Scientist: A lone phenylalanine stands out in this site on a DUF2884 family protein from Thermomonas, the only aromatic residue on a mostly helical surface rich in alanine and glycine.

The target is: MIRLPHILLLTALPLAACSQPTPPPSAAAPTNAPRGLIAEQVDKALTQARKELRERNLSLNSELHIGDHTTARHAEARSLPKAEITPQGDLLIEGTPVPITPAQRQQLLDYRTQMIALAEAGMEIGLQGAEIAGDALKGALGAALGGEQAQQAFERRMEAKGQALETQARALCARLPALQARQQALAAALPAFRPYARITQADIDDCLSKQNGKSGAAVLSD

The starting minibinder, 83 residues long, is: NKEKIVELINKIKRQFEKAGLKEAAELMNDLAEETAEGEGYDVEKIIQVLEQAAFFAVYGIPRDVRKEVLRLLVEIAKLLLSN

Predicted complex (target, then binder):
Amino acid sequence: MIRLPHILLLTALPLAACSQPTPPPSAAAPTNAPRGLIAEQVDKALTQARKELRERNLSLNSELHIGDHTTARHAEARSLPKAEITPQGDLLIEGTPVPITPAQRQQLLDYRTQMIALAEAGMEIGLQGAEIAGDALKGALGAALGGEQAQQAFERRMEAKGQALETQARALCARLPALQARQQALAAALPAFRPYARITQADIDDCLSKQNGKSGAAVLSD
Amino acid sequence: NKEKIVELINKIKRQFEKAGLKEAAELMNDLAEETAEGEGYDVEKIIQVLEQAAFFAVYGIPRDVRKEVLRLLVEIAKLLLSN
């Protein structure tokens, strides 16, 4: 009852954007727990979100966020008819299936698979962040007991872990050229998909540049 | 040590404001207000909220903000352990 509304990030991850890797769960004290309670709650939420990603339609109107980078800006996506790729590889425009060939279906499935894999990789980065947060609290307590050398070691360790997350976020950006290529192939093979092929080289360059000072994760939002 | 703990929580709040993390800053503000208003302070509640703060400090913020938040977390831990 008294935990409202301090977990706004958890409540701000609506059903429409289940690929977001950042919901902070309600937490209990991490003392004696083998894993931090935020990590446990994030892992449970990500397990459900992965299931929903695989079972639900993939929205083509969503923005892709990697840290501060936003691909296919939300305002332009809102002006397009609602489009989705089903788990079976159908393209729906405003809920109505577009006629497609078996080859086009396979291309839609391949693109869907790659988008889900990117979102799942972003979720893994979020889970690692949650595990590091639990370790950070334990480490802060140890540093408080261990004096100046322990504090400096703790700060170096946490900076190294932050840099590792930044490297993983940059690796997500590095997957955008392959996604762009798949979008372009779909746009050539299936005219109904063409308006949704919105990843540009400028988006890829911006994504890479924005990871150089931050740790981040990939999310899809409407 | 209550007054010092509240001061350090407010310093973390200002770091999250600097990073543009409004929800994280509001979480710190609520903790600071709750801690200031009690006769003592609830160590278990503070630890719970600080784990959430550590998550924001590791995840998606500028490196200079992260470093300062982690330093402040250690300072709060020192005060909590001095009881």

Colleague: That is the target's F154. Every structure we discuss, and every gain, loss or tie, is computed rather than measured. Each variant is compared with the parent, meaning the best design so far.

Scientist: What does F55→V do to the binder's predicted affinity?

Colleague: It lowers it, so the parent stays. In the binder's third helix, F55 lies across target G129, A130 and A133. With valine, no reliable placement of the binder emerges. Such small target residues leave room for a broad ring, and valine is probably too short to fill it.

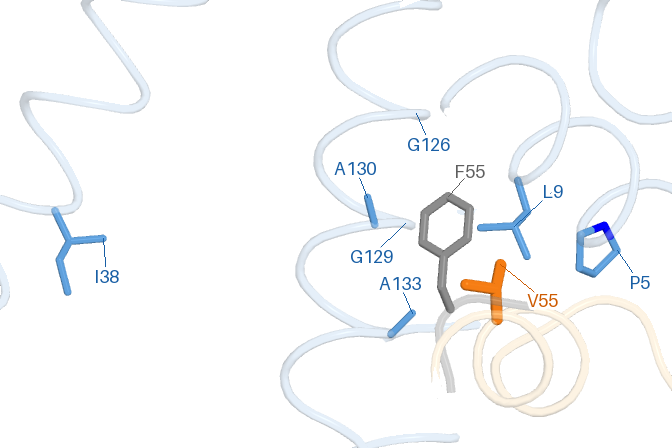
Binder edit F55→V, with the old side chain in gray, the new one in orange, and target residues including I38, G129, A130 and A133 in blue. Here and below, any dashes link polar atoms that lie close in one sampled model; a bond that most other predictions lack is treated as absent in the text.

Scientist: Does V74→F reduce how well the binder holds on?

Colleague: Yes, the modelled hold is reduced, and we keep valine. V74, in the binder's fourth helix, nestles among target A140, A143, Q151 and F154. The variant's binding arrangement is uncertain, so I can only infer that a ring crowds this space.

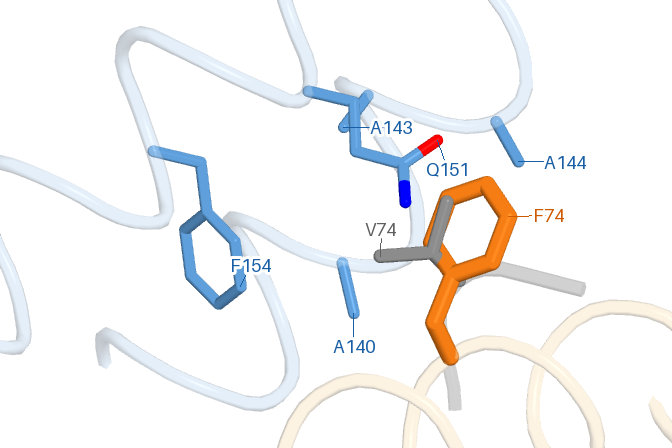
Binder edit V74→F among target A140, A143, A144, Q151 and F154.

Scientist: Would V58→L hurt how the binder sticks?

Colleague: No, no real effect is predicted. Valine in the third helix meets target I132. Leucine also reaches G129, A133 and L165, and makes a backbone hydrogen bond to S215. But the binder shifts, gaining contacts elsewhere while its L70 loses target F154. A longer reach brings no net benefit here, and the parent stands.

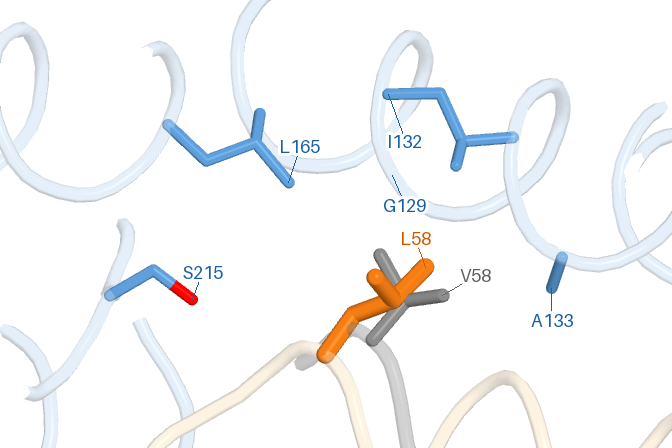
Binder edit V58→L beside target G129, I132, A133, L165 and S215.

Scientist: Does E23→M + P62→K leave affinity intact?

Colleague: Yes, computed affinity is intact, although the binder repositions. Position 23, in its second helix, has no lasting target contact with either side chain. Loop residue P62 grazes target G213 and K214, and lysine grazes only G213. Both positions seem peripheral, and neither edit is kept.

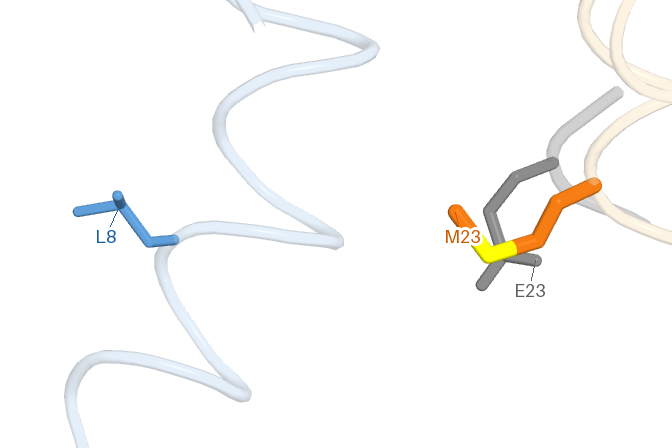
Binder edit E23→M, shown with target L8.

Scientist: Does Q48→L give better affinity than the parent has?

Colleague: No, predicted affinity is about equal, so glutamine stays. Q48, in the third helix, has no consistent partner, whereas leucine rests against target L37. The binder also moves and picks up target H6, I7 and T11. Pairing two leucines is chemically reasonable, but the added contacts bring no evident advantage.

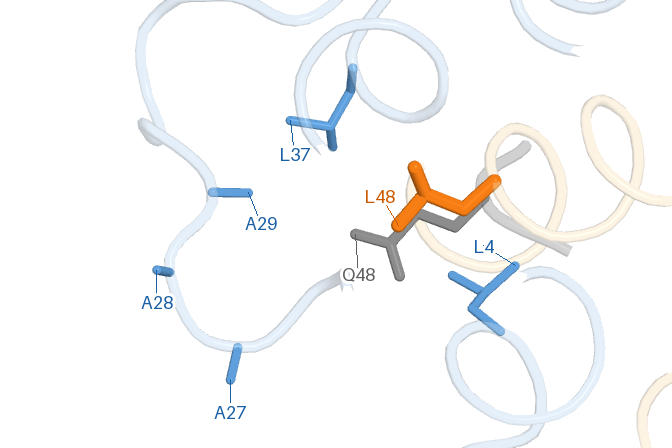
Binder edit Q48→L with target L4, A27, A28, A29 and L37.

Scientist: True or false: R63→S + L81→K strengthens binding.

Colleague: False; binding is predicted to weaken, and the pair is dropped. In the parent's fourth helix, R63 forms salt bridges with target E159 and E166, while L81 leans on target L145. Serine cannot supply that charge, and lysine puts a charge where a hydrophobic contact was. Either could be responsible, and the variant has no dependable bound structure to inspect.

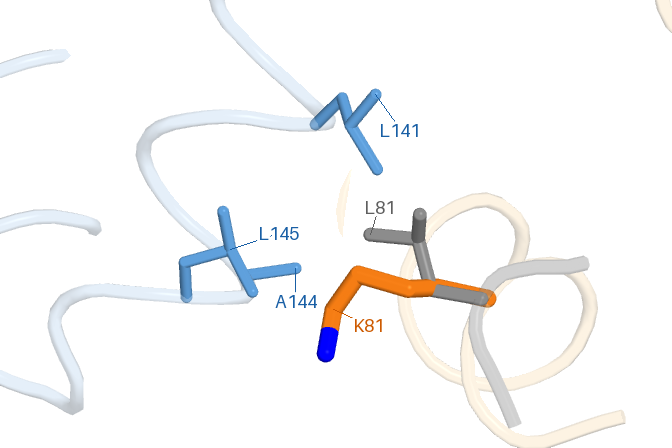
Binder edit L81→K near target L141, A144 and L145.

Scientist: What does L73→M do to affinity?

Colleague: It raises the predicted affinity, and this variant becomes the parent. L73, in the fourth helix, only brushes target A140, while methionine brushes A136 and L137 too. The binder resettles, bringing its I47 onto target L137 and its V74 onto target A144, as its Y59 leaves target G126. Methionine's own contacts are light, so its flexibility may help by letting the helices seat differently.

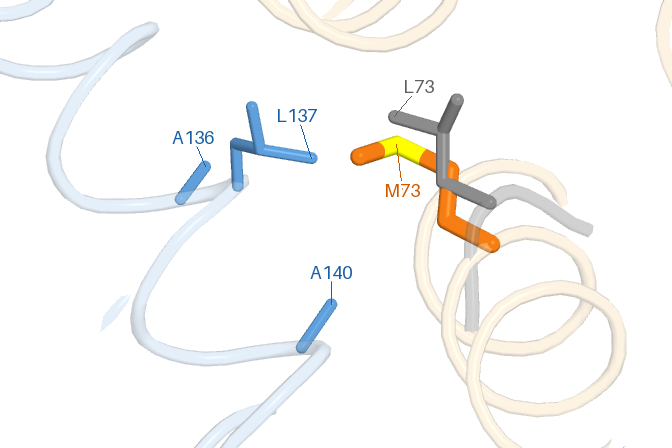
Binder edit L73→M facing target A136, L137 and A140.

Scientist: Does R63→F loosen the binder's hold?

Colleague: Yes, the computed hold is far weaker, so arginine stays. In this parent, R63 lies against target E159 and forms a salt bridge with it. The variant gives no trustworthy placement, but an uncharged ring is plausibly a poor partner for an acidic patch.

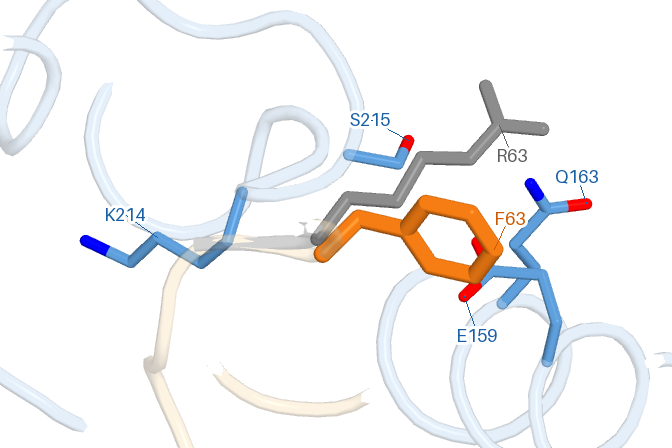
Binder edit R63→F, laid onto the parent's pose, with target E159, Q163, K214 and S215.

Scientist: Would Y59→M hurt how it sticks?

Colleague: No, it is expected to help a great deal, and it is carried forward. In the parent's third helix, Y59 contacts target L165 and A169. Methionine instead lies against target G129 and G216. Binder R63 gains target G213 and binder M73 settles onto target A140, though V74 lets go of A144. Glycines leave the backbone exposed, and a slim, flexible side chain may fit against them better than tyrosine's rigid ring.

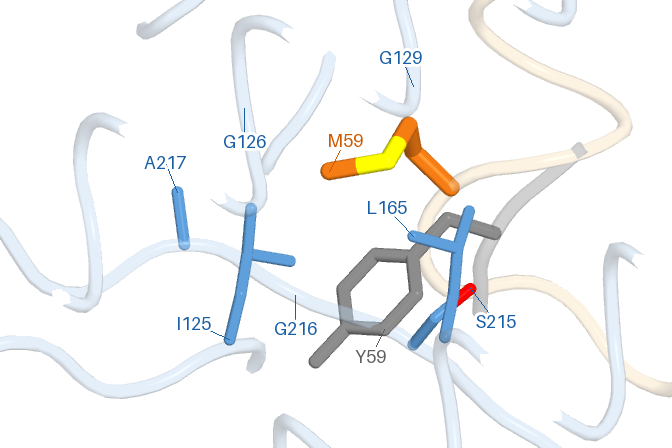
Binder edit Y59→M with target residues including G129, L165, G216 and A217.

Scientist: Does F56→H + R63→I leave affinity intact?

Colleague: No, modelled affinity drops sharply, and the parent remains. Third-helix F56 touches target L10 and T11, while histidine finds no stable partner. R63 gives up its salt bridge to target E166 and its contact with G213, leaving isoleucine just skimming A217. The binder also shifts, and its M73 loses target A140. The lost charge is a likely cause, given the other variants at 63, but the histidine may contribute.

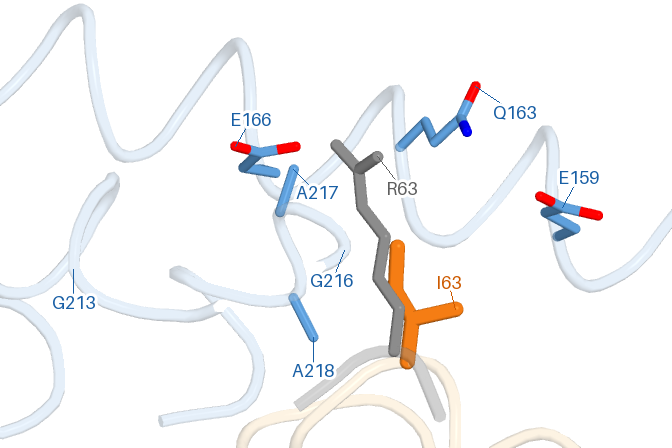
Binder edit R63→I with target residues including E159, E166, G213 and A217.

Scientist: Does L21→I + R71→Q give better affinity than the parent has?

Colleague: No, the prediction is about equal, and neither edit is retained. Binder loop position 21 makes no sustained target contact either way. In the fourth helix, R71 has only glancing contact with target Q151 and E155, whereas glutamine sits against E155 and hydrogen-bonds to it. That closer fit may be offset by losing a positive charge near an acid.

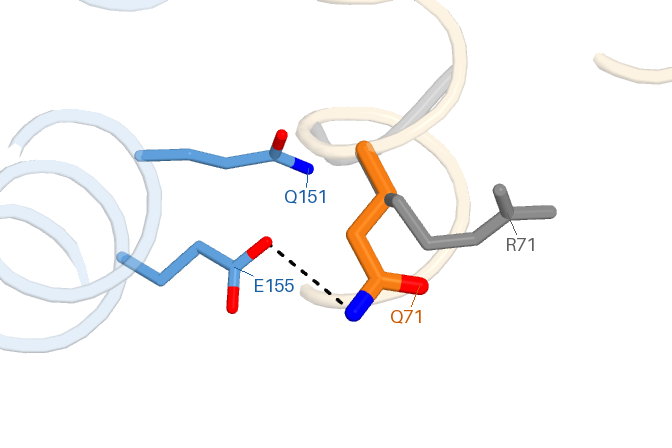
Binder edit R71→Q beside target Q151 and E155.

Scientist: True or false: I47→E strengthens binding.

Colleague: False; predicted binding is essentially unchanged, so isoleucine stays. Both side chains reach from the third helix to target L137, and the variant adds a contact between binder R66 and target G162. Perhaps glutamate's carbon stem maintains the packing while its charge faces water.

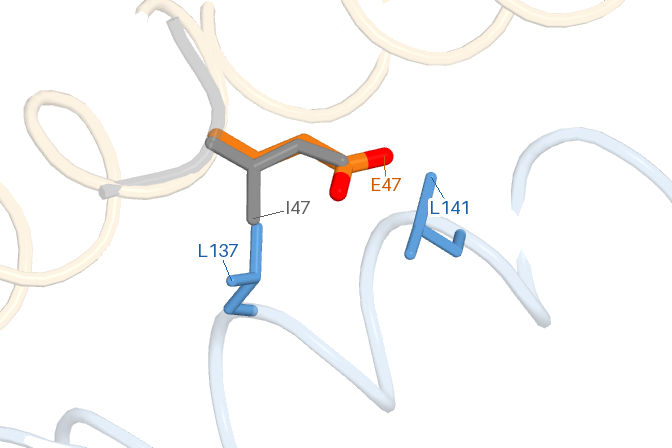
Binder edit I47→E near target L137 and L141.

Scientist: What does F56→Y + L70→Y do to affinity?

Colleague: It raises it in the prediction, giving a new parent. Fourth-helix L70 contacts target F154 and M158. Tyrosine keeps both and extends to A136, which binder M73 now also presses against. Meanwhile, binder position 56 trades target L10 and T11 for a faint touch on L4. A larger ring beside F154 is an appealing explanation, but neither edit appears alone, so the credit belongs to the pair.

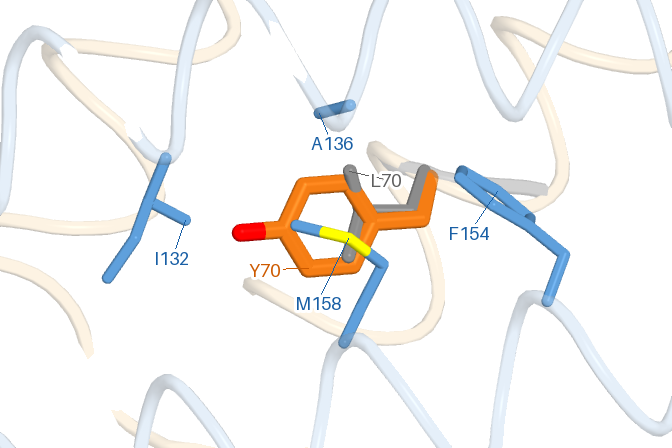
Binder edit L70→Y among target I132, A136, F154 and M158.

Scientist: Does F55→Y + V74→I reduce the binder's hold?

Colleague: No, the modelled hold is about the same, and the parent is kept. Tyrosine at 55 still covers target I38, G129, A130 and A133, though not I7. Isoleucine at 74 keeps valine's partners and adds target A144. Binder M73 loses target A136, and binder K78 loses its hydrogen bond to target Q151. The pair is probably tolerated because 55 stays aromatic and 74 stays branched and aliphatic.

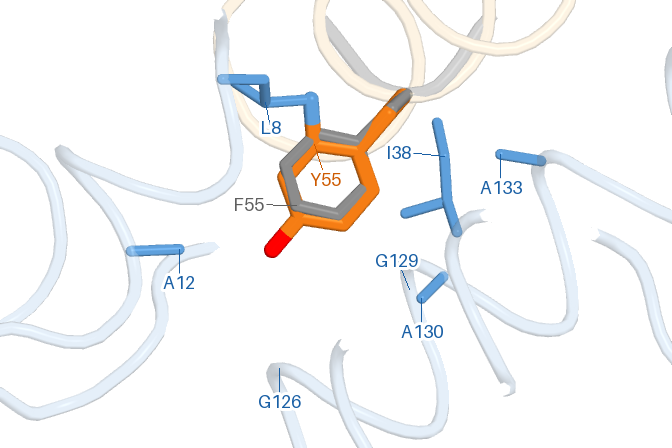
Binder edit F55→Y with target residues including I38, G129, A130 and A133.

Scientist: Would I61→G + R71→K hurt how the binder sticks?

Colleague: No, it is predicted to help, and both edits are kept. Binder loop position 61 only grazes target G213 and K214, before and after. Lysine at 71 rests against target E155, which arginine merely brushes. Binder R66 gains a hydrogen bond to the backbone of target G213, while binder M59 loses target G129. Glycine may free the loop, and lysine may combine close contact with positive charge, but their effects can't be separated.

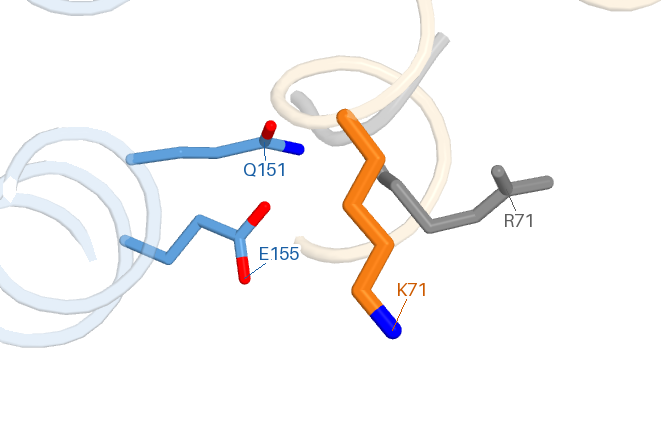
Binder edit R71→K beside target Q151 and E155.

Scientist: Which design ranks best overall?

Colleague: That one, which carries F56→Y + Y59→M + I61→G + L70→Y + R71→K + L73→M. It is predicted to bind far better than the start, and its interface is modelled with confidence.

Its sequence is: NKEKIVELINKIKRQFEKAGLKEAAELMNDLAEETAEGEGYDVEKIIQVLEQAAFYAVMGGPRDVRKEVYKLMVEIAKLLLSN

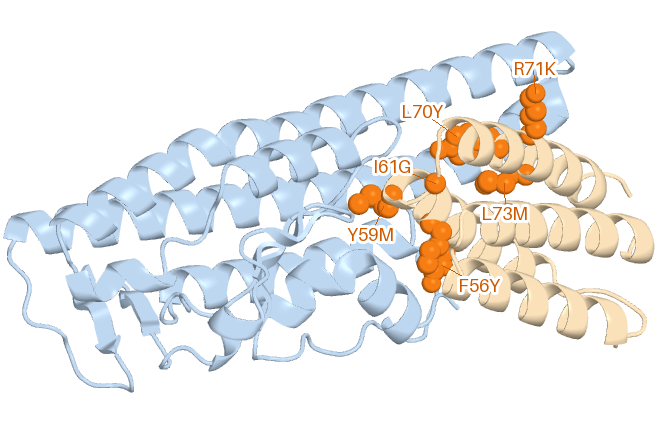
The whole final complex, with the target in pale blue, the binder in pale orange, and side chains that differ from the start as orange spheres.

Scientist: So what does this target want from a binder?

Colleague: The predictions favor a largely hydrophobic face on the third and fourth helices, with positive charges toward the target's glutamates. In the third helix, that means an aromatic ring at 55 over target G129, A130 and A133, and a flexible methionine at 59 against the target loop at G216 and A217.

In the fourth helix, they favor methionine at 73 by target A136 and A140, and a compact, branched side chain at 74 beside F154. Binder A77 and L81 continue that face onto target L141 and L145. Tyrosine at 70, against target F154 and M158, is favored together with tyrosine at 56. For charge, binder R63 and R66 pair with target E166, and lysine at 71, next to target E155, is favored together with glycine at 61.

The predictions argue against shrinking 55 to valine, putting a bulky ring at 74, or removing the charge at 63, since every variant without that arginine fares worse. Extra contacts alone, as with leucine at 48 or 58, are not enough to improve predicted binding.